Interviewer: How does a nanobody grip a largely greasy surface of leucines, prolines and a phenylalanine, with acidic side chains among them? That is the problem at this site on Cysteine-rich DPF motif domain-containing protein 1, from Apocrita.

The target sequence is: MTPRSGGTFACSFCSLKEHYDYKGTRPPFARQLVYLEECYVMKDPFSLPSRGEVLVLGGDCSTCGHAVCLGCSIFYTKRFCPKCASSNMHNLPNKLHGKISKLSTKQADF

The starting nanobody is: EVQLVESGGGLVQPGGSLRLSCAASGRTSNIEIMGWFRQAPGKGRELVASIKRIDDSTYYPDSVEGRFTISRDNAKRMVYLQMNSLRAEDTAVYYCAARVRLGPDYPLVYWGQGTQVTVSS

Computed backbone of the complex, before any changes:
């Protein structure tokens, strides 16, 4: 049995679109890694053969379920897209409010 | 954001040479490494040359070592792949790629559109 976990990752909030090799918490090609959430993971194409390095593209928003890249999201115990982070601002630490505002401004430019 | 545009592909006879070019634009100061990949029909994409921005160190797999040379012109924001002693097995679409870092934990890879290289008599 071969788990067919690859596909195309497309951020719902920017133009990032990339092939991913695995979605989940425990990529089989990097067994030392255990993520706190399901992540879209790709093999680093520039990794030397002996290093087996990986790149995390993003995850799903914990509230709306849309795919969102690391650059468009906030992680605080869970991952939030810009819209859901803004809507949930009162439950998020004040230290994150500036970052959430920057994400919302970036989204408005679309 | 980084944009990459390849050129220089074409048809060449065995034993011949080609020079591929990759023009980079956008926020190129964030590029950590650039390289060339190729994809032959029915095969996966393979790295054939890379060059690090910081020290110009290079990498080549055994299949092209001694025949291919990657080089960089920072003033023109160009990366080149000189391909010599070409063989039929070098036939592929060649892609320029760059790994950039937008933040400490936020690396991305950008790809060019690809350029066809065909080695045939």
């Amino acid at each position: 049995m071969t788990p067919r976990s690859g596909g195309t990752f497309a951020c719902s909030f920017c133009s990032l679109k990339e092939h991913y090799d695995y979605k989940g918490t425990r990529p089989p090609f990097a067994r030392q890694l255990v993520y706190l959430e399901e992540c879209y993971v790709m093999k680093d194409p520039f990794s030397l053969p002996s290093r087996g390095e990986v790149l995390v593209l993003g995850g799903d928003c914990s509230t709306c379920g849309h795919a969102v890249c690391l650059g468009c999201s906030i992680f605080y115990t869970k991952r939030f897209c810009p819209k859901c982070a803004s809507s949930n601002m009162h439950n998020l630490p004040n230290k994150l409010h500036g970052k959430i505002s920057k994400l919302s401004t970036k989204q408005a430019d679309f | 954001e980084v944009q990459l545009v390849e050129s220089g592909g074409g048809l060449v006879q065995p034993g011949g040479s080609l020079r591929l070019s990759c023009a980079a634009s956008g926020r190129t100061s964030n590029i950590e490494i650039m390289g060339w990949f190729r994809q032959a029909p029915g095969k996966g994409r393979e790295l054939v040359a890379s060059i690090k921005r910081i020290d110009d160190s290079t990498y080549y797999p055994d299949s092209v070592e001694g025949r291919f040379t990657i080089s960089r012109d920072n003033a023109k924001r160009m990366v080149y792949l000189q391909m010599n002693s070409l063989r039929a097995e070098d036939t592929a679409v060649y892609y320029c790629a760059a790994r950039v870092r937008l933040g400490p934990d936020y690396p991305l890879v950008y790809w060019g559109q690809g350029t066809q290289v065909t080695v045939s008599s």

Designer: Any effect on binding that I describe, like every structure, is computed by a prediction model and not measured at the bench. Numbering runs sequentially along each chain, without an antibody scheme.

Interviewer: Take tyrosine in place of the binder's Ile33, in CDR1, with glutamate in place of Arg99, in CDR3. Both original residues touch target Phe46, and Arg99 forms a salt bridge with target Asp44. Gain, loss, or wash?

Designer: A predicted loss, with no reliable bound arrangement. Glutamate probably repels Asp44, but I can't separate its effect from the tyrosine's. The starting design remains our baseline for comparison.

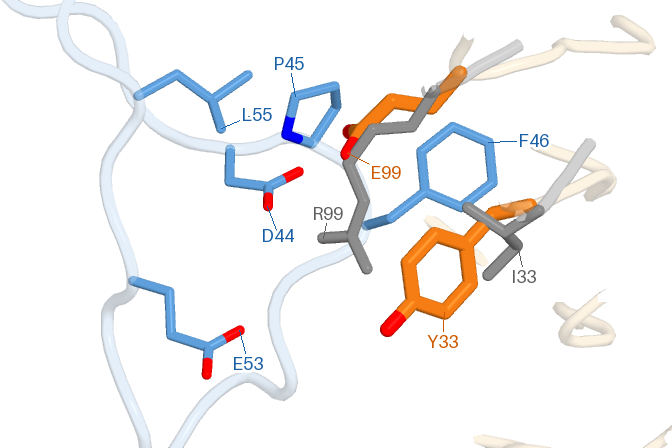
Tyrosine replaces Ile33 and glutamate replaces Arg99 near target Asp44 and Phe46, with old side chains gray, new ones orange and target residues blue. In every panel, a dashed line is a polar contact in that particular model; some don't hold up in repeat predictions, and the text doesn't count them.

Interviewer: In CDR3, Tyr106 rests against the target's helical Leu70 and Gly71, hydrogen bonding to the Gly71 backbone. With tryptophan in its place, would you call the binder stronger or weaker?

Designer: Stronger, by prediction, and this becomes the baseline. Tryptophan keeps both neighbours without the hydrogen bond, suggesting that a broad hydrophobic face is worth more here.

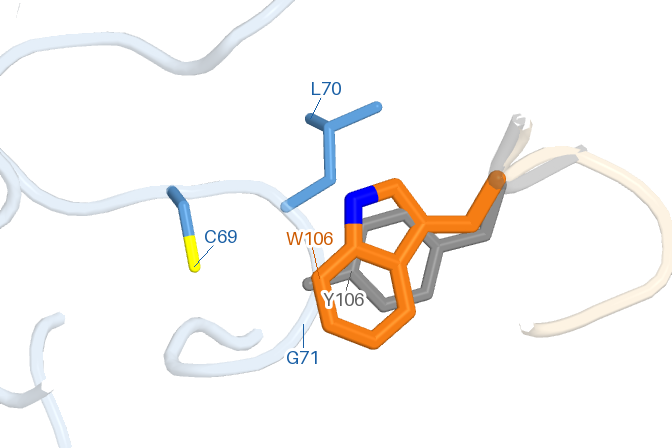
Tryptophan in place of Tyr106, beside target Cys69, Leu70 and Gly71.

Interviewer: Arg53 in CDR2 has no consistent target contact, while Leu108 in CDR3 meets target Leu16. Tell me whether serine in place of Arg53, with arginine in place of Leu108, affects binding.

Designer: It seems to: predicted binding improves, and both carry forward. Ser53 finds no regular partner, Arg108 still meets Leu16, presumably through its hydrocarbon stem, and binder Val109 loses a contact with target Phe46. These contacts don't explain the gain, and neither substitution can claim it alone.

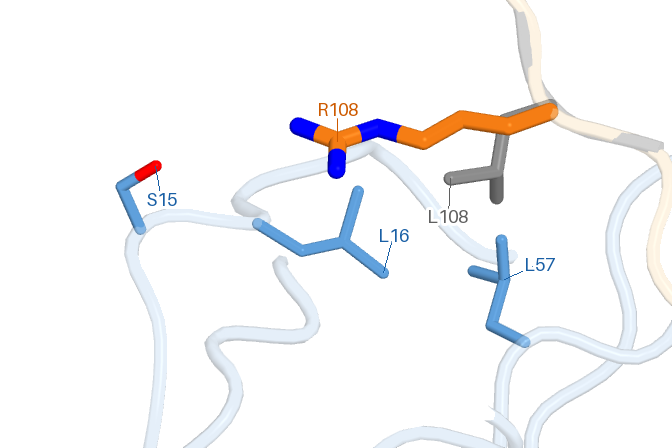
Arginine in place of Leu108, near target Ser15, Leu16 and Leu57.

Interviewer: How does binding shift, if at all, with phenylalanine in place of Trp106, which lies against target Leu70 and Gly71?

Designer: It doesn't shift appreciably in the model, so tryptophan stays. Phenylalanine keeps those contacts and adds target Leu16 and Cys69, while the binder's framework Trp111 loses its hydrogen bond to target Glu18. Either ring appears to suit this patch.

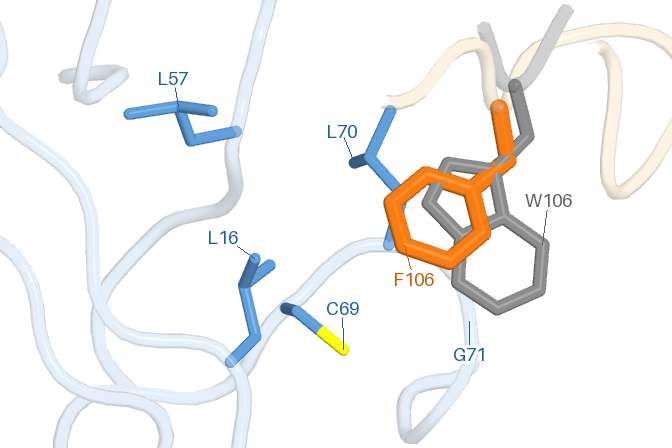
Phenylalanine in place of Trp106, among target Leu16, Cys69, Leu70 and Gly71.

Interviewer: Quick check on serine in place of Trp106, by target Leu70 and Gly71, plus phenylalanine in place of Arg108, by target Leu16: gain, loss, or wash?

Designer: A computed loss. Ser106 hydrogen bonds to the Gly71 backbone but gives up the ring's packing, and Phe108 still touches Leu16. I suspect the missing ring, though this pair doesn't isolate it.

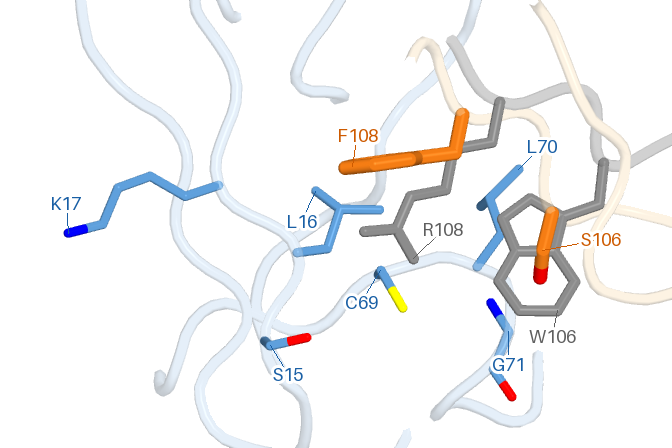
Serine replaces Trp106 and phenylalanine replaces Arg108, near target Leu16, Leu70 and Gly71.

Interviewer: Pro107 in CDR3 sits against Leu55 on a target strand. Would isoleucine in its place make a stronger or weaker binder?

Designer: Much stronger, the model predicts, and it joins the baseline. Ile107 still contacts Leu55, and binder Val109 regains target Phe46. In this baseline, Trp106 also reaches target Leu16, Leu57 and Cys69. A branched hydrophobic residue, free of proline's backbone constraint, may let the whole loop settle better.

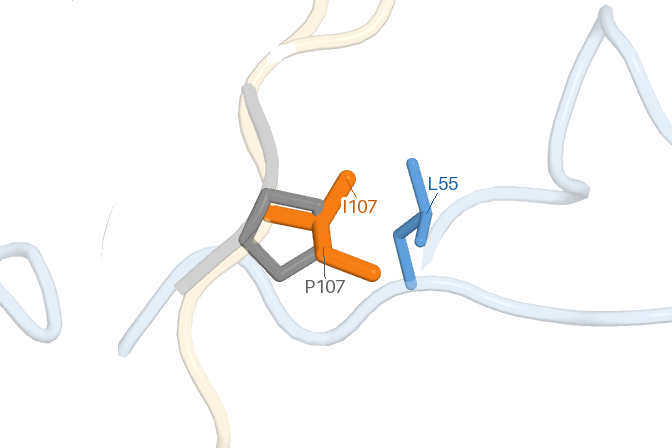
Isoleucine in place of Pro107, beside target Leu55.

Interviewer: Ala98 in CDR3 only grazes target Phe46. Does aspartate in its place affect binding?

Designer: It doesn't appear to in the prediction, so alanine stays. Aspartate is just as marginal a contact, which may be why its charge is tolerated.

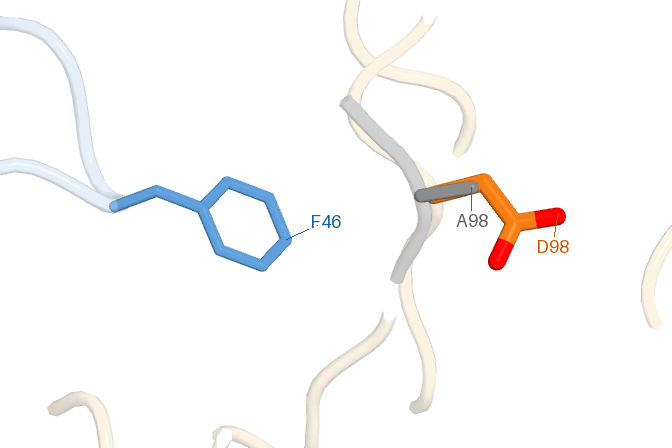
Aspartate in place of Ala98, near target Phe46.

Interviewer: Trp106 now spans target Leu16, Leu57, Cys69, Leu70 and Gly71. Can you tell me how binding shifts with phenylalanine in its place on this baseline?

Designer: Predicted binding holds about level, and tryptophan is retained. Phenylalanine misses Leu57 but keeps the rest, so the smaller ring apparently covers enough of the patch.

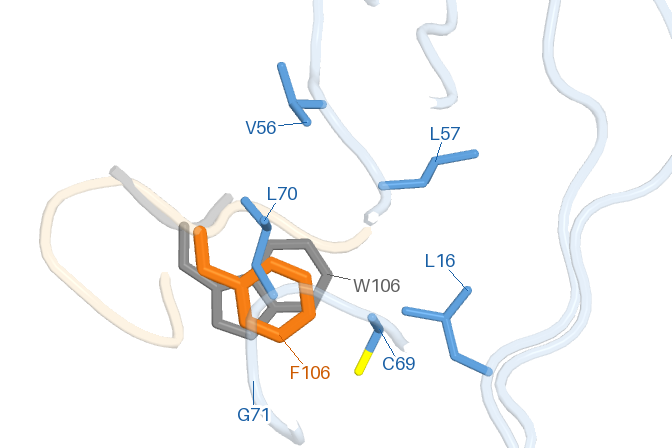
Phenylalanine in place of Trp106, with target Leu16, Leu57, Cys69, Leu70 and Gly71.

Interviewer: And arginine in place of Trp106, on that same patch: gain, loss, or wash?

Designer: A large predicted loss. Of that patch, arginine keeps only Gly71, and it lies near the target's own Lys106. Binder Val109 also leaves target Phe46. Lost hydrophobic cover and repulsion between positive charges probably both contribute.

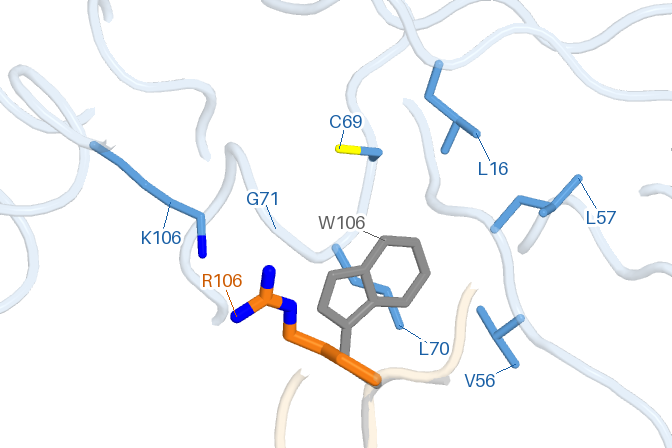
Arginine in place of binder Trp106, with target Leu16, Leu70, Gly71 and Lys106.

Interviewer: If serine were put in place of Ile33, which leans on target Phe46, would you expect stronger or weaker binding?

Designer: Neither; the prediction is comparable, and isoleucine stays. Serine still touches Phe46, so hydrophobic bulk seems unnecessary here.

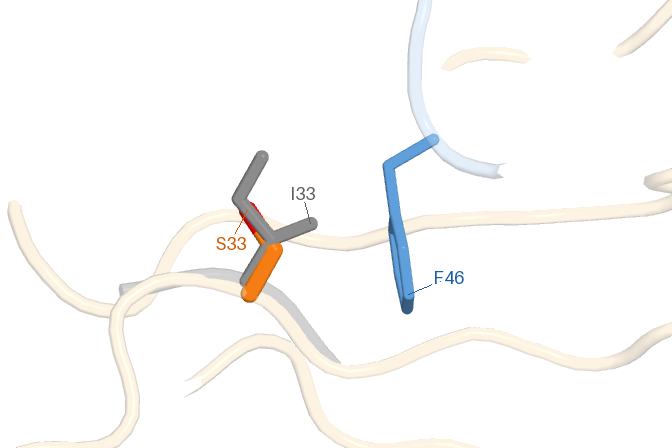
Serine in place of Ile33, beside target Phe46.

Interviewer: Tell me whether binding responds to proline in place of Trp106, the ring lying across the target's leucine-rich patch.

Designer: It seems to: modelled binding weakens sharply. Proline reaches only target Gly71, and binder Val109 comes away from target Phe46. Proline is probably too compact to cover the patch and may also distort the loop.

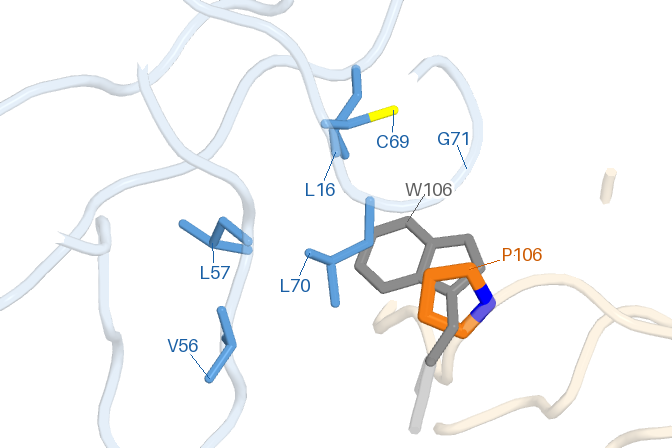
Proline in place of Trp106, near target Leu16, Leu57, Leu70 and Gly71.

Interviewer: Arg99 pairs with target Asp44 and lies against target Phe46. Which way, if any, does binding move with phenylalanine in its place?

Designer: Far downward, as computed. Phe99 touches target Pro45 and Phe46, and the binder's Leu47 picks up Phe46 while its Val109 loses it. The salt bridge is gone, and the added greasy contacts apparently cannot make up for it.

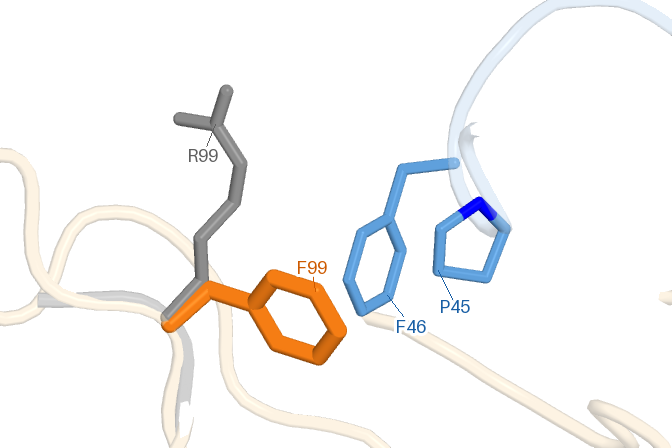
Phenylalanine in place of Arg99 near target Pro45 and Phe46, with the old binder laid onto the new pose.

Interviewer: Quick check on asparagine in place of Ile33, next to target Phe46: gain, loss, or wash?

Designer: A predicted wash, leaving the baseline unchanged. Asparagine maintains the contact, as serine does, which suggests this position accepts modest polar side chains.

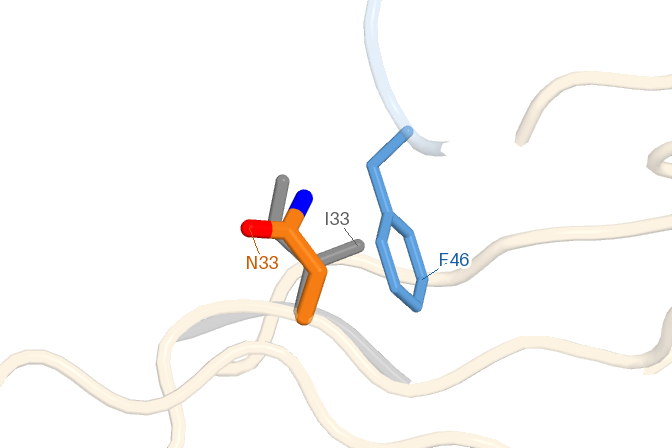
Asparagine in place of Ile33, beside target Phe46.

Interviewer: Ile33 and CDR3's Ala97 both contact target Phe46. With phenylalanine in place of each, is the binder stronger or weaker?

Designer: Much weaker in the prediction, which settles on no trustworthy complex. The added rings may crowd the space that Phe46 occupies, but either one could be responsible.

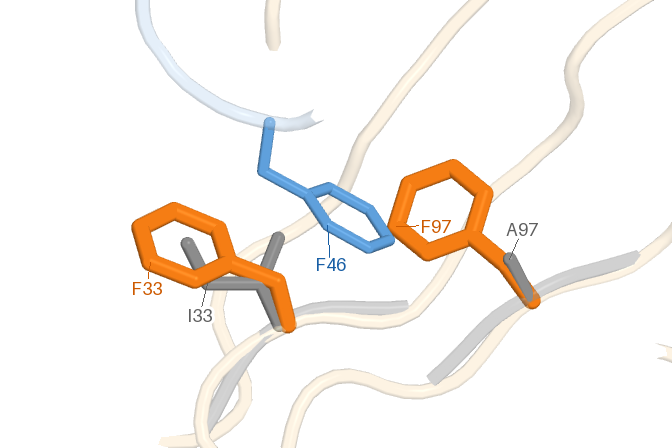
Phenylalanines replace Ile33 and Ala97 around target Phe46, with the variant laid onto the earlier design's pose.

Interviewer: Gly35 in CDR1 just brushes target Phe46, and Arg99 touches that ring while bridging to target Asp44. Does leucine in place of Gly35, with glutamate in place of Arg99, affect binding?

Designer: It seems to: expected binding falls steeply, and the binder's placement becomes uncertain. Charge reversal beside Asp44 is a plausible cause, as is crowding by leucine. The pair leaves their shares unresolved.

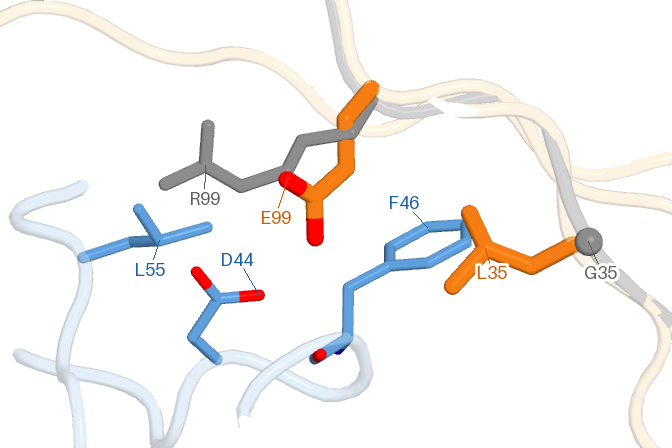
Leucine replaces Gly35 and glutamate replaces Arg99 near target Asp44, Phe46 and Leu55, overlaid on the earlier design's pose.

Interviewer: How does binding shift with serine alone in place of Trp106, which covers the target's Cys69, Gly71 and nearby leucines?

Designer: Downward, by prediction. Serine touches only target Leu70. With no accompanying substitution, this supports the inference that the ring's broad packing matters.

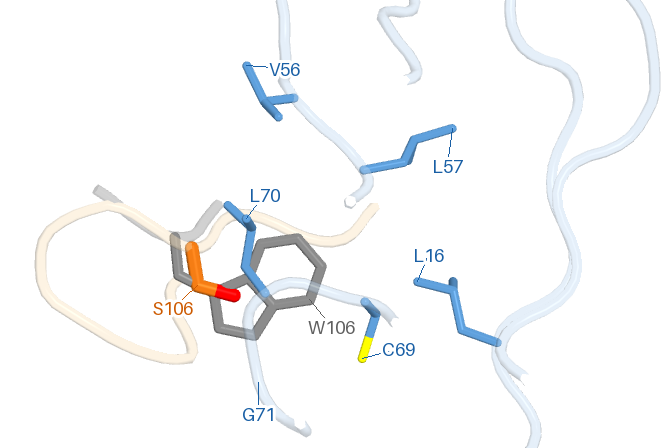
Serine in place of Trp106, near target Leu16, Leu57, Leu70 and Gly71.

Interviewer: Consider tryptophan in place of Gly35, at the fringe of target Phe46, with tyrosine in place of Arg108, against target Leu16. Gain, loss, or wash?

Designer: A heavy predicted loss, with no dependable structure to read contacts from. Tryptophan may not fit where glycine sits, although I can't exclude the tyrosine.

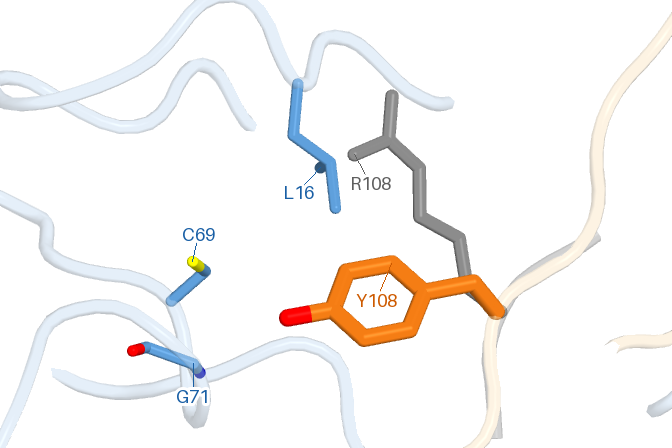
Tyrosine in place of Arg108 near target Leu16, Cys69 and Gly71, with the variant laid onto the earlier design's pose.

Interviewer: Which design comes out best overall?

Designer: The one with serine in place of Arg53, tryptophan in place of Tyr106, isoleucine in place of Pro107 and arginine in place of Leu108. It is predicted to bind far better than the start, with a confidently modelled interface.

Its sequence is: EVQLVESGGGLVQPGGSLRLSCAASGRTSNIEIMGWFRQAPGKGRELVASIKSIDDSTYYPDSVEGRFTISRDNAKRMVYLQMNSLRAEDTAVYYCAARVRLGPDWIRVYWGQGTQVTVSS

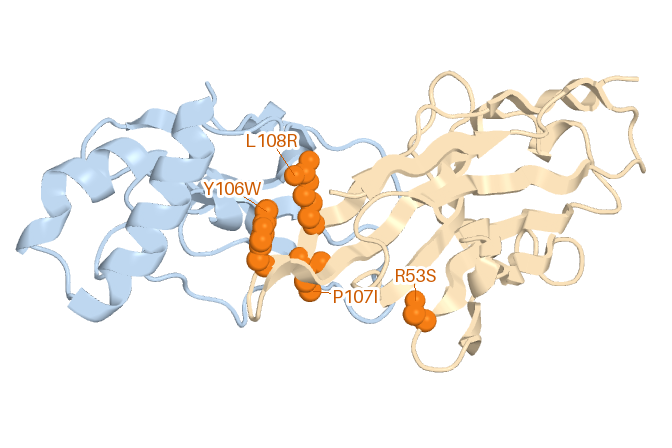
The whole final complex, with the target pale blue, the binder pale orange and side chains that differ from the start as orange spheres.

Interviewer: So what does this target want from a binder?

Designer: The predictions favor a CDR3 with tryptophan or phenylalanine at 106 to cover the patch around target Leu70, isoleucine at 107 against target Leu55, and arginine at 99 to pair with target Asp44. Arginine at 108 is favored together with serine at 53, though neither is tested alone.

Target Phe46 is surrounded by the binder's Ile33, Phe37, Ser50, Ala97, Arg99 and Val109. Beyond that, binder Tyr59 meets target Leu48, and binder Trp111 touches target Pro45 and hydrogen bonds to target Glu18. Binder position 33 tolerates serine or asparagine, and 98 tolerates aspartate.

The predictions argue against serine, proline or arginine at 106, and against giving up the salt bridge at 99. More tentatively, since the evidence comes from paired substitutions, they favor keeping 35 and 97 small, leaving room for the target's phenylalanine.